# Reading a nanobody interface through its mutants

The target is a DUF3144 domain-containing protein from Betaproteobacteria, possibly one domain of the full protein.

Target sequence: MTTERSSNISQDDQVFFDLVTRFINEANKMNDEKHHRSRVSAALLFAAARYNAFTWMHRGDDNNPGQTADEAEKFFAAHYRSMFLENVEFLKARAD

The site is mostly helical. One stretch carries the target's D12, D13, F16 and F17, another runs from F75 to E86, and loops border them.

The binder is a 118-residue nanobody, numbered sequentially along its chain rather than by an antibody scheme.

Starting design: EVQLVESGGGLVQPGGSLRLSCAASGYTFSIRYTGWYRQAPGKGREFVAAIFSNGITDYADSVKGRFTISRDNSKNTVYLQMNSLRAEDTAVYYCAASSYSGLEIDYWGQGTQVTVSS

Computed backbone of the complex, before any changes:
């Protein structure tokens, strides 16, 4: 998967996509070591959920997307939905 | 840097309508999420509605069917159409935005007062 993209993105956006690439490379290494792709995908999603929950629990009020776990879950779920669909369109555009 | 300016608040009777605007300026290219939050006196800030750069929307249960969020990309402006307003919708409404840099609110507007009263 590639994140090299629009020439108009900011340096902060470039740093973000570089991090995304590093995570994907680790997932690819796990798949190369004979872990099934579906298991690697599930583990990655679980890791994201744990990290985001931890981050939400330690965040200050001004940056906090929600006051309860239910509100925070909806924020993260909506972001995941948006990112997943964006990536489906990105990958379709790259199919030959 | 991004700046968000809300407008469109005011006094309205129950059952009435208002349209809020959130105009973004500065380096808006990296904005991936624009949301509306509201805060009534003595309460915490609560989520109202959001729109993502790819057009996906999300709404709090309390406003579904009454509020509609939309975006005009040519004006870098996000709108909140509020119909069937109720007294409990009275609050300061804040525009909020997030970029790719994190899953958090990076920018807040100054707020616009909405008062629903007979």
């Amino acid at each position: 998967m590639t994140t090299e993209r629009s020439s108009n993105i900011s340096q902060d956006d470039q740093v973000f996509f570089d991090l995304v690439t590093r995570f994907i490379n680790e997932a690819n290494k796990m798949n190369d070591e004979k872990h099934h792709r579906s298991r690697v995908s599930a583990a990655l999603l679980f890791a994201a959920a744990r990290y985001n929950a931890f981050t939400w629990m330690h965040r200050g009020d001004d940056n906090n997307p929600g006051q309860t776990a239910d509100e925070a879950e909806k924020f993260f779920a909506a972001h995941y939905r948006s990112m997943f669909l964006e990536n489906v369109e990105f990958l379709k555009a790259r199919a030959d | 840097e991004v700046q968000l300016v809300e407008s469109g608040g005011g006094l309205v009777q129950p059952g009435g309508s208002l349209r809020l605007s959130c105009a973004a300026s500065g380096y808006t290219f990296s904005i991936r999420y624009t949301g509306w939050y509201r805060q009534a006196p003595g309460k915490g800030r609560e989520f109202v509605a959001a729109i993502f750069s790819n057009g996906i929307t999300d709404y709090a249960d309390s406003v579904k069917g009454r509020f509609t969020i939309s975006r005009d990309n040519s004006k870098n402006t996000v709108y909140l159409q509020m119909n069937s307003l109720r007294a409990e919708d009275t609050a300061v409404y804040y525009c909020a935005a997030s970029s790719y840099s994190g899953l958090e609110i990076d920018y807040w507007g100054q707020g616009t007062q909405v008062t629903v009263s007979s």

Nothing here was assayed: all structures and effects on binding are a model's predictions. Each mutant is made from, and compared with, the best design so far, called the working design. Residues belong to the binder unless marked as the target's.

## Mutant 1

What happens when Y27V, N54E and Y100D change all three CDR loops?

They are predicted to destabilize the complex, and are dropped. Y27 hydrogen-bonds to the backbone of target N8 and S10, N54 bonds to target S82, and Y100 covers target D13, F16 and F17 while bonding to target E86. The mutant cannot be placed reliably. Valine lacks the hydroxyl, and the new acids may be repelled by the acidic site.

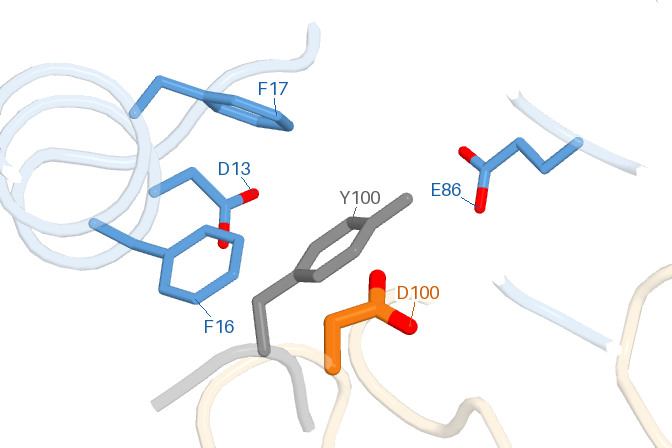
Y100D is shown with target D13, F16, F17 and E86, with the old side chain gray, the new one orange and target residues blue. In every panel, a dashed line is a polar contact in that particular model; some don't hold up in repeat predictions, and the text doesn't count them.

## Mutant 2

How does the design fare with R32S and Y33F in CDR1 and Y100F in CDR3?

The predicted effect is strongly negative, with no dependable pose. R32 only grazes target E86, while Y33 rests against target F75 and H79. The swaps keep both rings but remove their hydroxyls and a positive charge. Losing that charge near an acid may matter, though the causes cannot be separated.

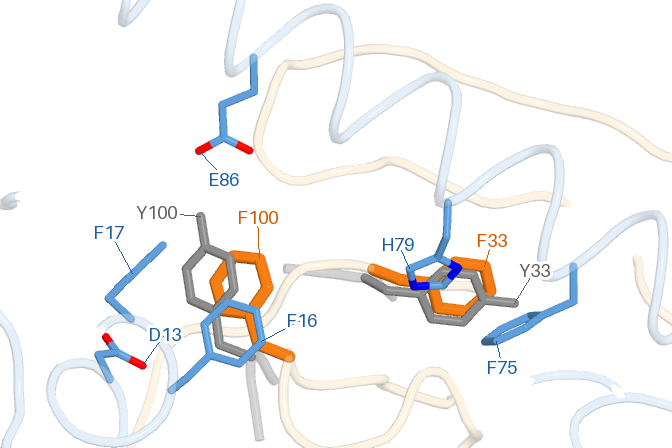
Y100F and Y33F are shown with target F16, F17, F75, H79 and E86.

## Mutant 3

What follows from Y27L, D58F in CDR2, and Y100W?

The trio is predicted to destabilize the complex. W100 still covers target D13, F16 and F17 but loses the bond to target E86. F58 meets target K74, while L27 holds no lasting contact. The pose shifts, breaking the T57 backbone bond to target R81 and the contact of E104 with target N63. The added aromatic surface apparently does not repay these losses.

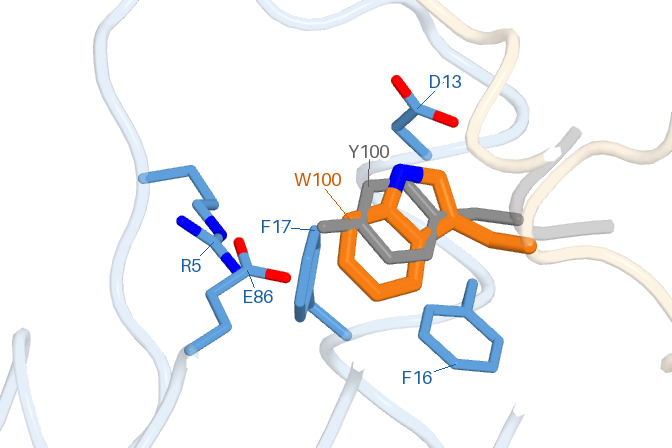
Y100W is shown with target D13, F16, F17 and E86.

## Mutant 4

What does Y100N do alone?

The predicted effect is neutral, so the working design stays. Asparagine gives up the ring's packing and its bond to target E86, and hydrogen-bonds to target D13 instead. Despite its many contacts, the tyrosine appears replaceable by a small, uncharged polar residue.

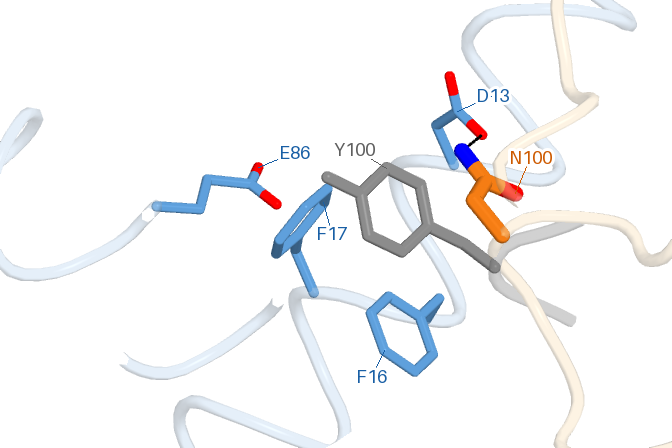
Y100N is shown with target D13, F16, F17 and E86.

## Mutant 5

What comes of F29V in CDR1 with F52S and N54L in CDR2?

This mutant is predicted to destabilize the complex greatly, and its placement is uncertain. F29 merely brushes target N8, but F52 lies across target A78, H79 and S82. Serine cannot fill that space, and leucine cannot reproduce the N54 bonds to the side chain and backbone of target S82. The CDR2 swaps are the likelier causes.

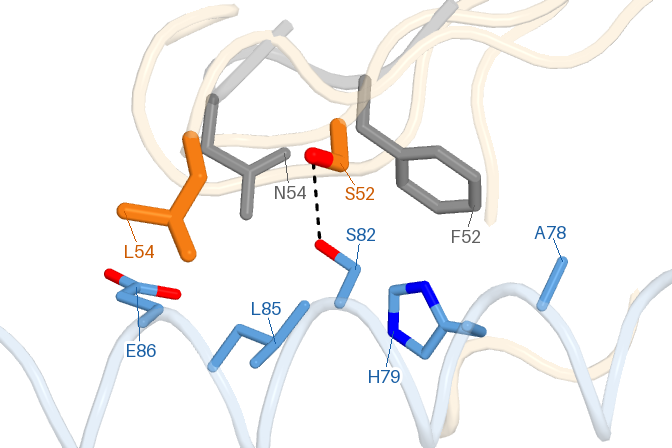
N54L and F52S are shown with target A78, H79, S82 and L85.

## Mutant 6

What if Y27L is combined with T57Q in CDR2 and I105K in CDR3?

The predicted effect is sharply negative, and no trustworthy pose emerges. Leucine removes the hydrogen bonding of Y27. T57 and I105 bond through their backbones to target R81 and N63, respectively, which new side chains could in principle preserve. However, I105 also leans on target F75, a plausibly poor neighbor for a charged lysine.

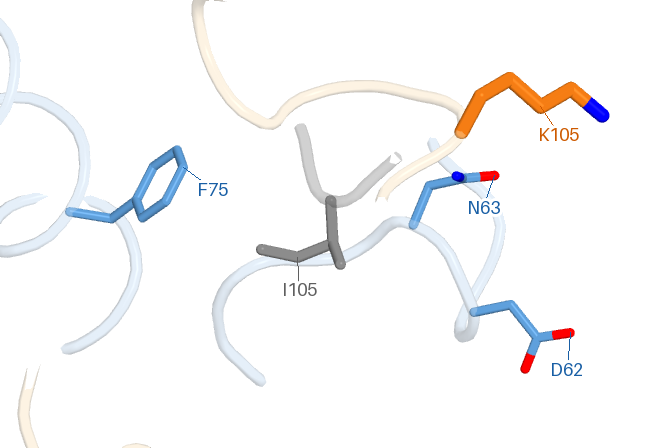
I105K, laid onto the earlier design's pose, is shown with target D62, N63 and F75.

## Mutant 7

How do Y27H, D58G and Y100D act together?

They are predicted to destabilize the complex severely, leaving the pose unresolved. Histidine shortens the reach of position 27 toward target N8 and S10, and glycine may loosen CDR2, where D58 skims target A78 and R81. Aspartate at 100 again brings negative charge toward target D13 and E86, a suspect feature that is never tested alone.

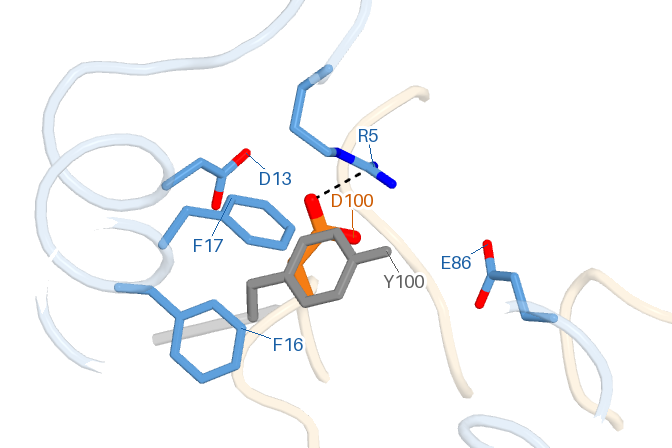
Y100D is shown with target D13, F16, F17 and E86.

## Mutant 8

What is the effect of S99R in CDR3?

It is predicted to stabilize the complex, and this mutant becomes the working design. S99 has no steady partner, whereas the long, positive arginine forms a salt bridge with target D12. As the only swap it earns the credit, probably because it adds a charge pair without sacrificing a contact.

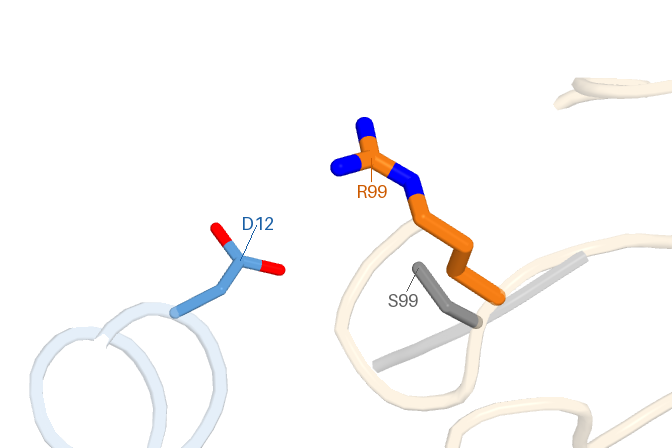
S99R is shown with target D12.

## Mutant 9

What about S101M, two residues along?

Here the predicted effect is strongly negative. S101 hydrogen-bonds to target D12 and nestles against target F16, while methionine keeps neither contact. Y27 gains a bond to the backbone of target S10, but R32, I56 and I105 lose contacts with target M83, L85 and N63, respectively. Such scattered losses suggest that the larger side chain disturbs how the whole binder sits.

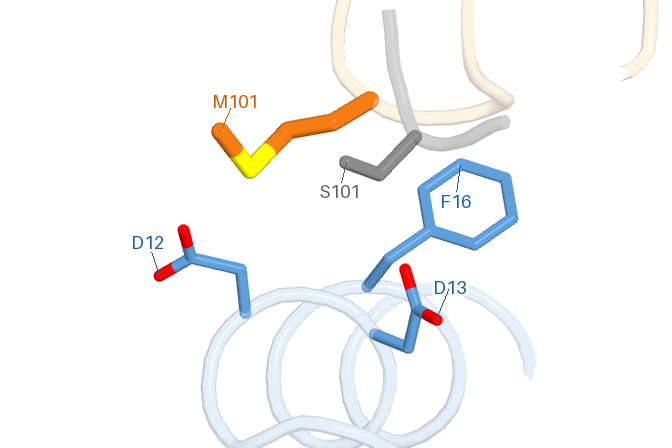
S101M is shown with target D12, D13 and F16.

## Mutant 10

How does CDR3 respond to L103P, E104Y and I105P?

The set is predicted to destabilize the complex heavily, with no credible placement. L103 sits against target F76 and H79, E104 forms a salt bridge with target R59, and the backbones of L103 and I105 bond to target R59 and N63. Tyrosine removes the charge, and prolines, which restrict the backbone and lack its amide hydrogen, probably reshape the loop.

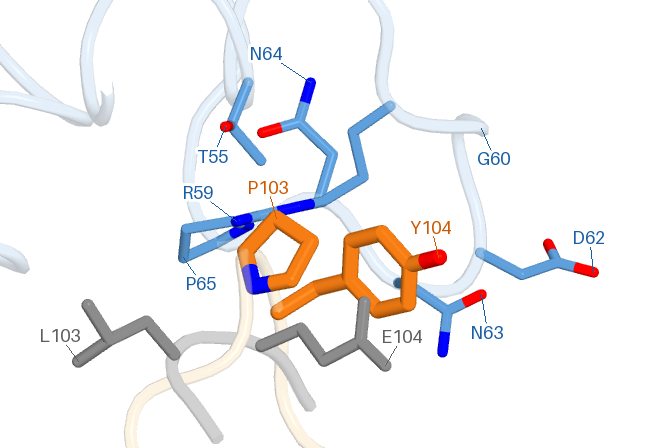
L103P and E104Y, laid onto the earlier design's pose, are shown with target R59, N63 and P65.

## Mutant 11

What results from Y100N, E104L and I105L?

The complex is predicted to be about as stable as before, so the swaps are not kept. N100 makes only glancing contact. L104 still touches target N63, but the salt bridge and the L103 backbone bond to target R59 disappear. In apparent compensation, L105 makes backbone bonds to target N63 and N64 and meets target F75, while D106 and W108 gain contacts with target N63 and P65.

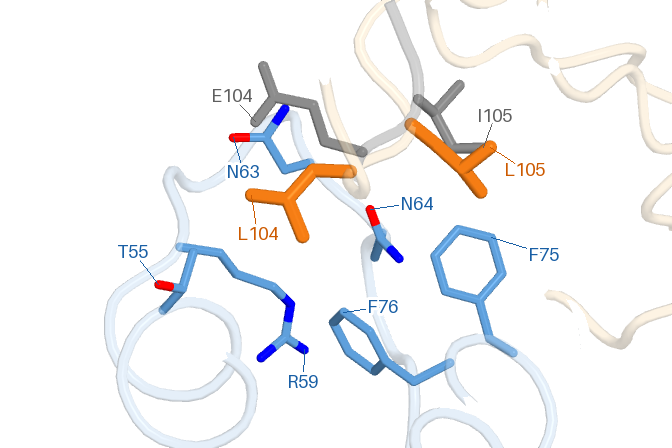
I105L and E104L are shown with target R59, N63, N64 and F75.

## Mutant 12

Where do F52Y, R99Y and Y100N lead?

Their predicted effect is very negative, and the binder finds no reliable position. Y100N was neutral alone, which casts suspicion on the others. R99Y removes the salt bridge to target D12, and F52Y adds a hydroxyl that may not fit against target A78, H79 and S82.

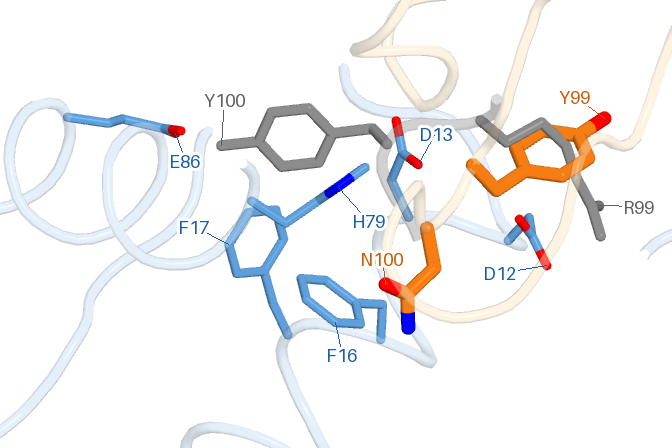
Y100N and R99Y, laid onto the earlier design's pose, are shown with target D12, D13, F16 and E86.

## Mutant 13

What do the positively charged swaps F52R, N54K and E104R do?

They are predicted to destabilize the complex greatly, and the pose is uncertain. They replace the ring against target H79, the amide bonded to target S82, and the acid paired with target R59, which R104 could repel. Even on an acidic site, positive charge seems to need a well-placed partner.

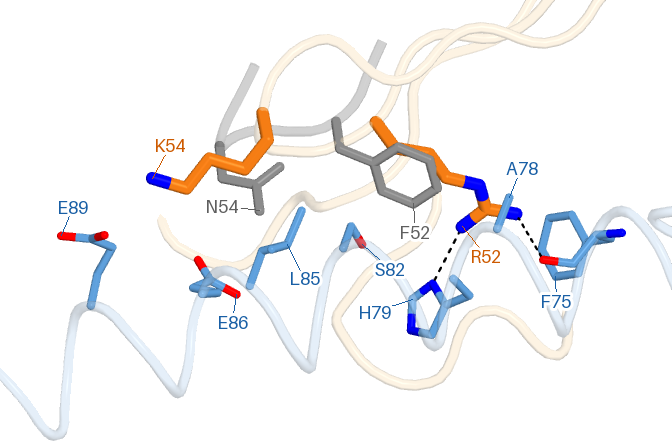
F52R and N54K are shown with target A78, H79, S82 and E86.

## Mutant 14

How does the combination Y100N, E104L and I105D perform?

The predicted effect is strongly negative, with no settled pose. This mutant differs from the neutral mutant 11 only at 105, so aspartate in place of leucine accounts for the drop. Both isoleucine and leucine can lie against target F75, where a carboxylate would probably shed water without finding a partner.

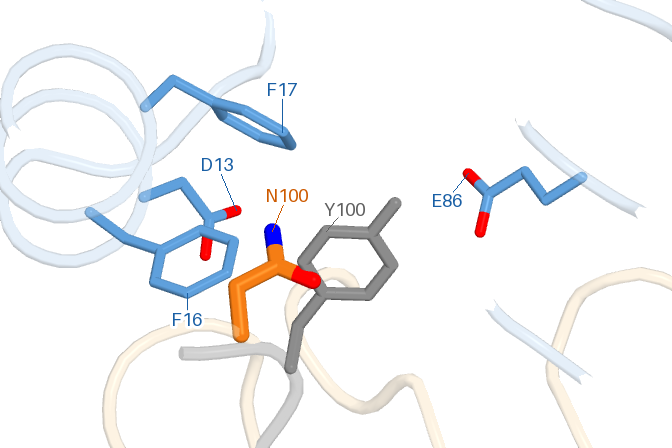
Y100N is shown with target D13, F16, F17 and E86.

## Mutant 15

What happens with F52W, Y100L and I105V, all hydrophobic replacements?

Together they are predicted to destabilize the complex severely, and no clear pose results. Tryptophan may crowd target A78, H79 and S82, leucine cannot bond to target E86 or D13, and valine shortens the side chain near target F75. The old contacts do not single out a cause.

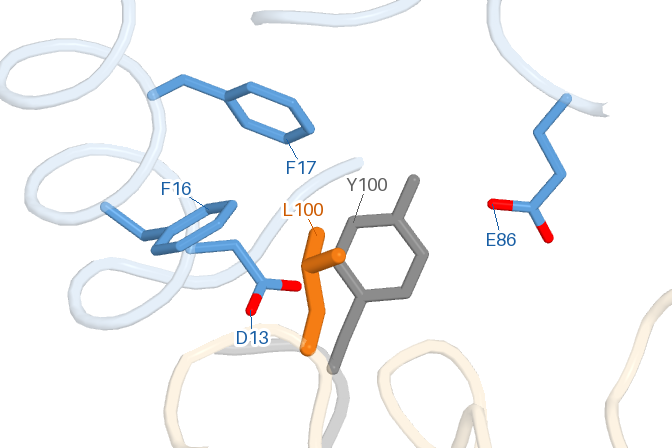
Y100L is shown with target D13, F16, F17 and E86.

## Mutant 16

What is the result of S30D in CDR1 with I56S and Y59H in CDR2?

The predicted effect is negative. S30 lightly touches target D13, so D30 brings like charges together. S56 loses the isoleucine's packing against target R81, S82 and L85, and nearby N54 loses its bonds to target S82. Position 59 makes no steady contact either way. A new bond from Y37 to the backbone of target P65 evidently falls short of compensating.

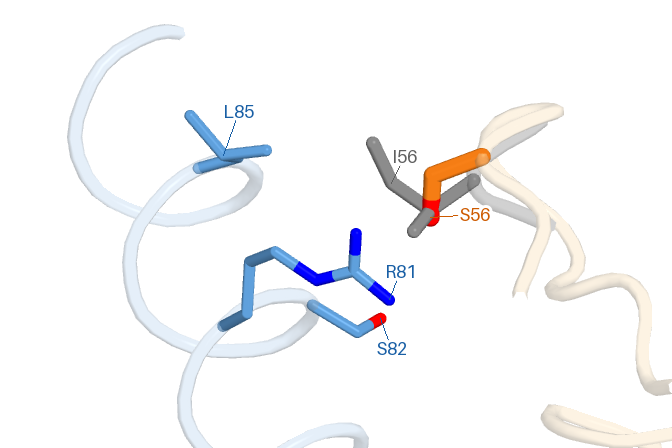
I56S is shown with target R81, S82 and L85.

## Mutant 17

What do G26Q and F29T in CDR1 do alongside Y100N?

They are predicted to stabilize the complex, and all three enter the working design. Q26, like the glycine, has no steady contact. T29 skims target S10, D12 and D13, where F29 held nothing lasting, and N100 trades the tyrosine's contacts for light ones. Y27 leaves target S10, while S30 gains a bond to target D13. Smaller polar residues may let CDR1 settle against these acids, though no swap can be credited alone.

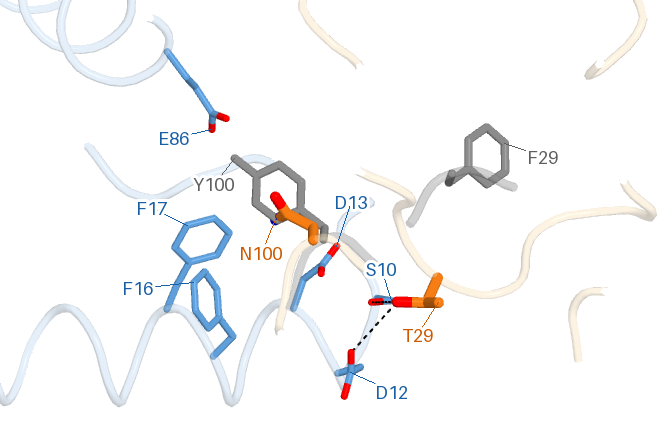
Y100N and F29T are shown with target S10, D12, D13 and F16.

## Mutant 18

How does the design take R99Q, G102L and L103F in CDR3?

This mutant is predicted to destabilize the complex greatly and cannot be positioned with confidence. Glutamine cannot keep the salt bridge to target D12. G102 has no steady contact but may allow a turn that leucine hinders, and phenylalanine may overfill the space L103 occupies against target F76 and H79.

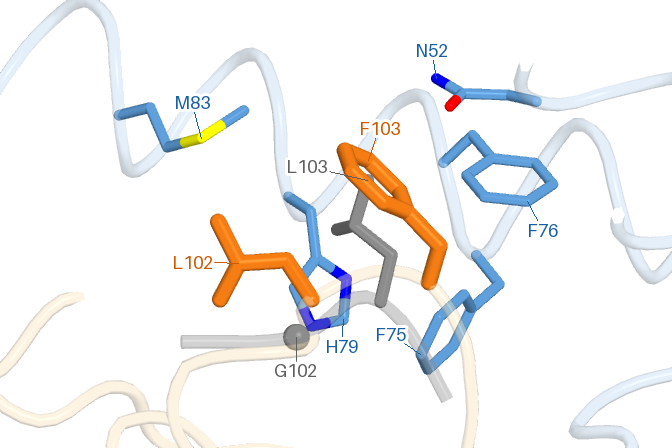
L103F and G102L are shown with target F75, F76 and H79.

## Mutant 19

What follows from Y33M in CDR1 with S98T and D106S in CDR3?

The predicted effect is positive, and all three are kept. M33 retains contact with target H79 but not F75. Where S98 only brushed those two residues, T98 fits against both and bonds to target H79, plausibly helped by its extra methyl group. Position 106 has no steady partner before or after. S30 adds a backbone bond to target D13, while L103 and E104 lose their bonds to target R59 and I105 loses a backbone bond to target N63. The gain belongs to the swaps as a group.

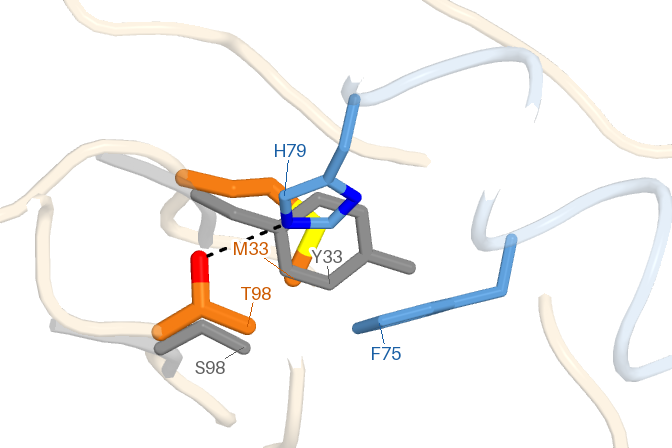
S98T and Y33M are shown with target F75 and H79.

## The resulting design

Mutant 19 is the best overall, carrying G26Q, F29T, Y33M, S98T, S99R, Y100N and D106S. Its interface is modelled with confidence, and the predicted effect relative to the start is strongly positive.

Final design: EVQLVESGGGLVQPGGSLRLSCAASQYTTSIRMTGWYRQAPGKGREFVAAIFSNGITDYADSVKGRFTISRDNSKNTVYLQMNSLRAEDTAVYYCAATRNSGLEISYWGQGTQVTVSS

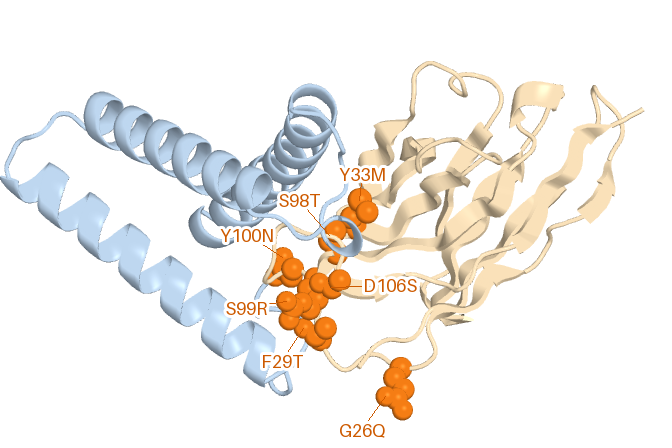
The whole final complex is shown with the target pale blue, the binder pale orange and side chains that differ from the start as orange spheres.

## What this target wants

At target D12 and D13, the predictions favor a positive charge and small hydroxyl-bearing residues. R99 pairs with target D12, T29 and S101 hydrogen-bond to it, and S30 bonds to target D13. Single swaps give the firmest evidence here: arginine at 99, serine rather than methionine at 101, and either tyrosine or asparagine at 100.

Along target F75 to E86, they favor fitted hydrophobic side chains with a few polar bonds. M33, F52, T98 and L103 surround target H79, and I56 covers target R81 and L85. N54 and R32 bond to target S82, R32 also pairs with target E86, and the T57 backbone holds target R81. The salt bridge to target R59 appears dispensable.

The predictions disfavor aspartate at 105, where isoleucine or leucine serves. More tentatively, since these swaps came in groups, they disfavor acids at 30 and 100, replacing F52 or N54, shrinking I56, and adding prolines or bulk from 102 to 105.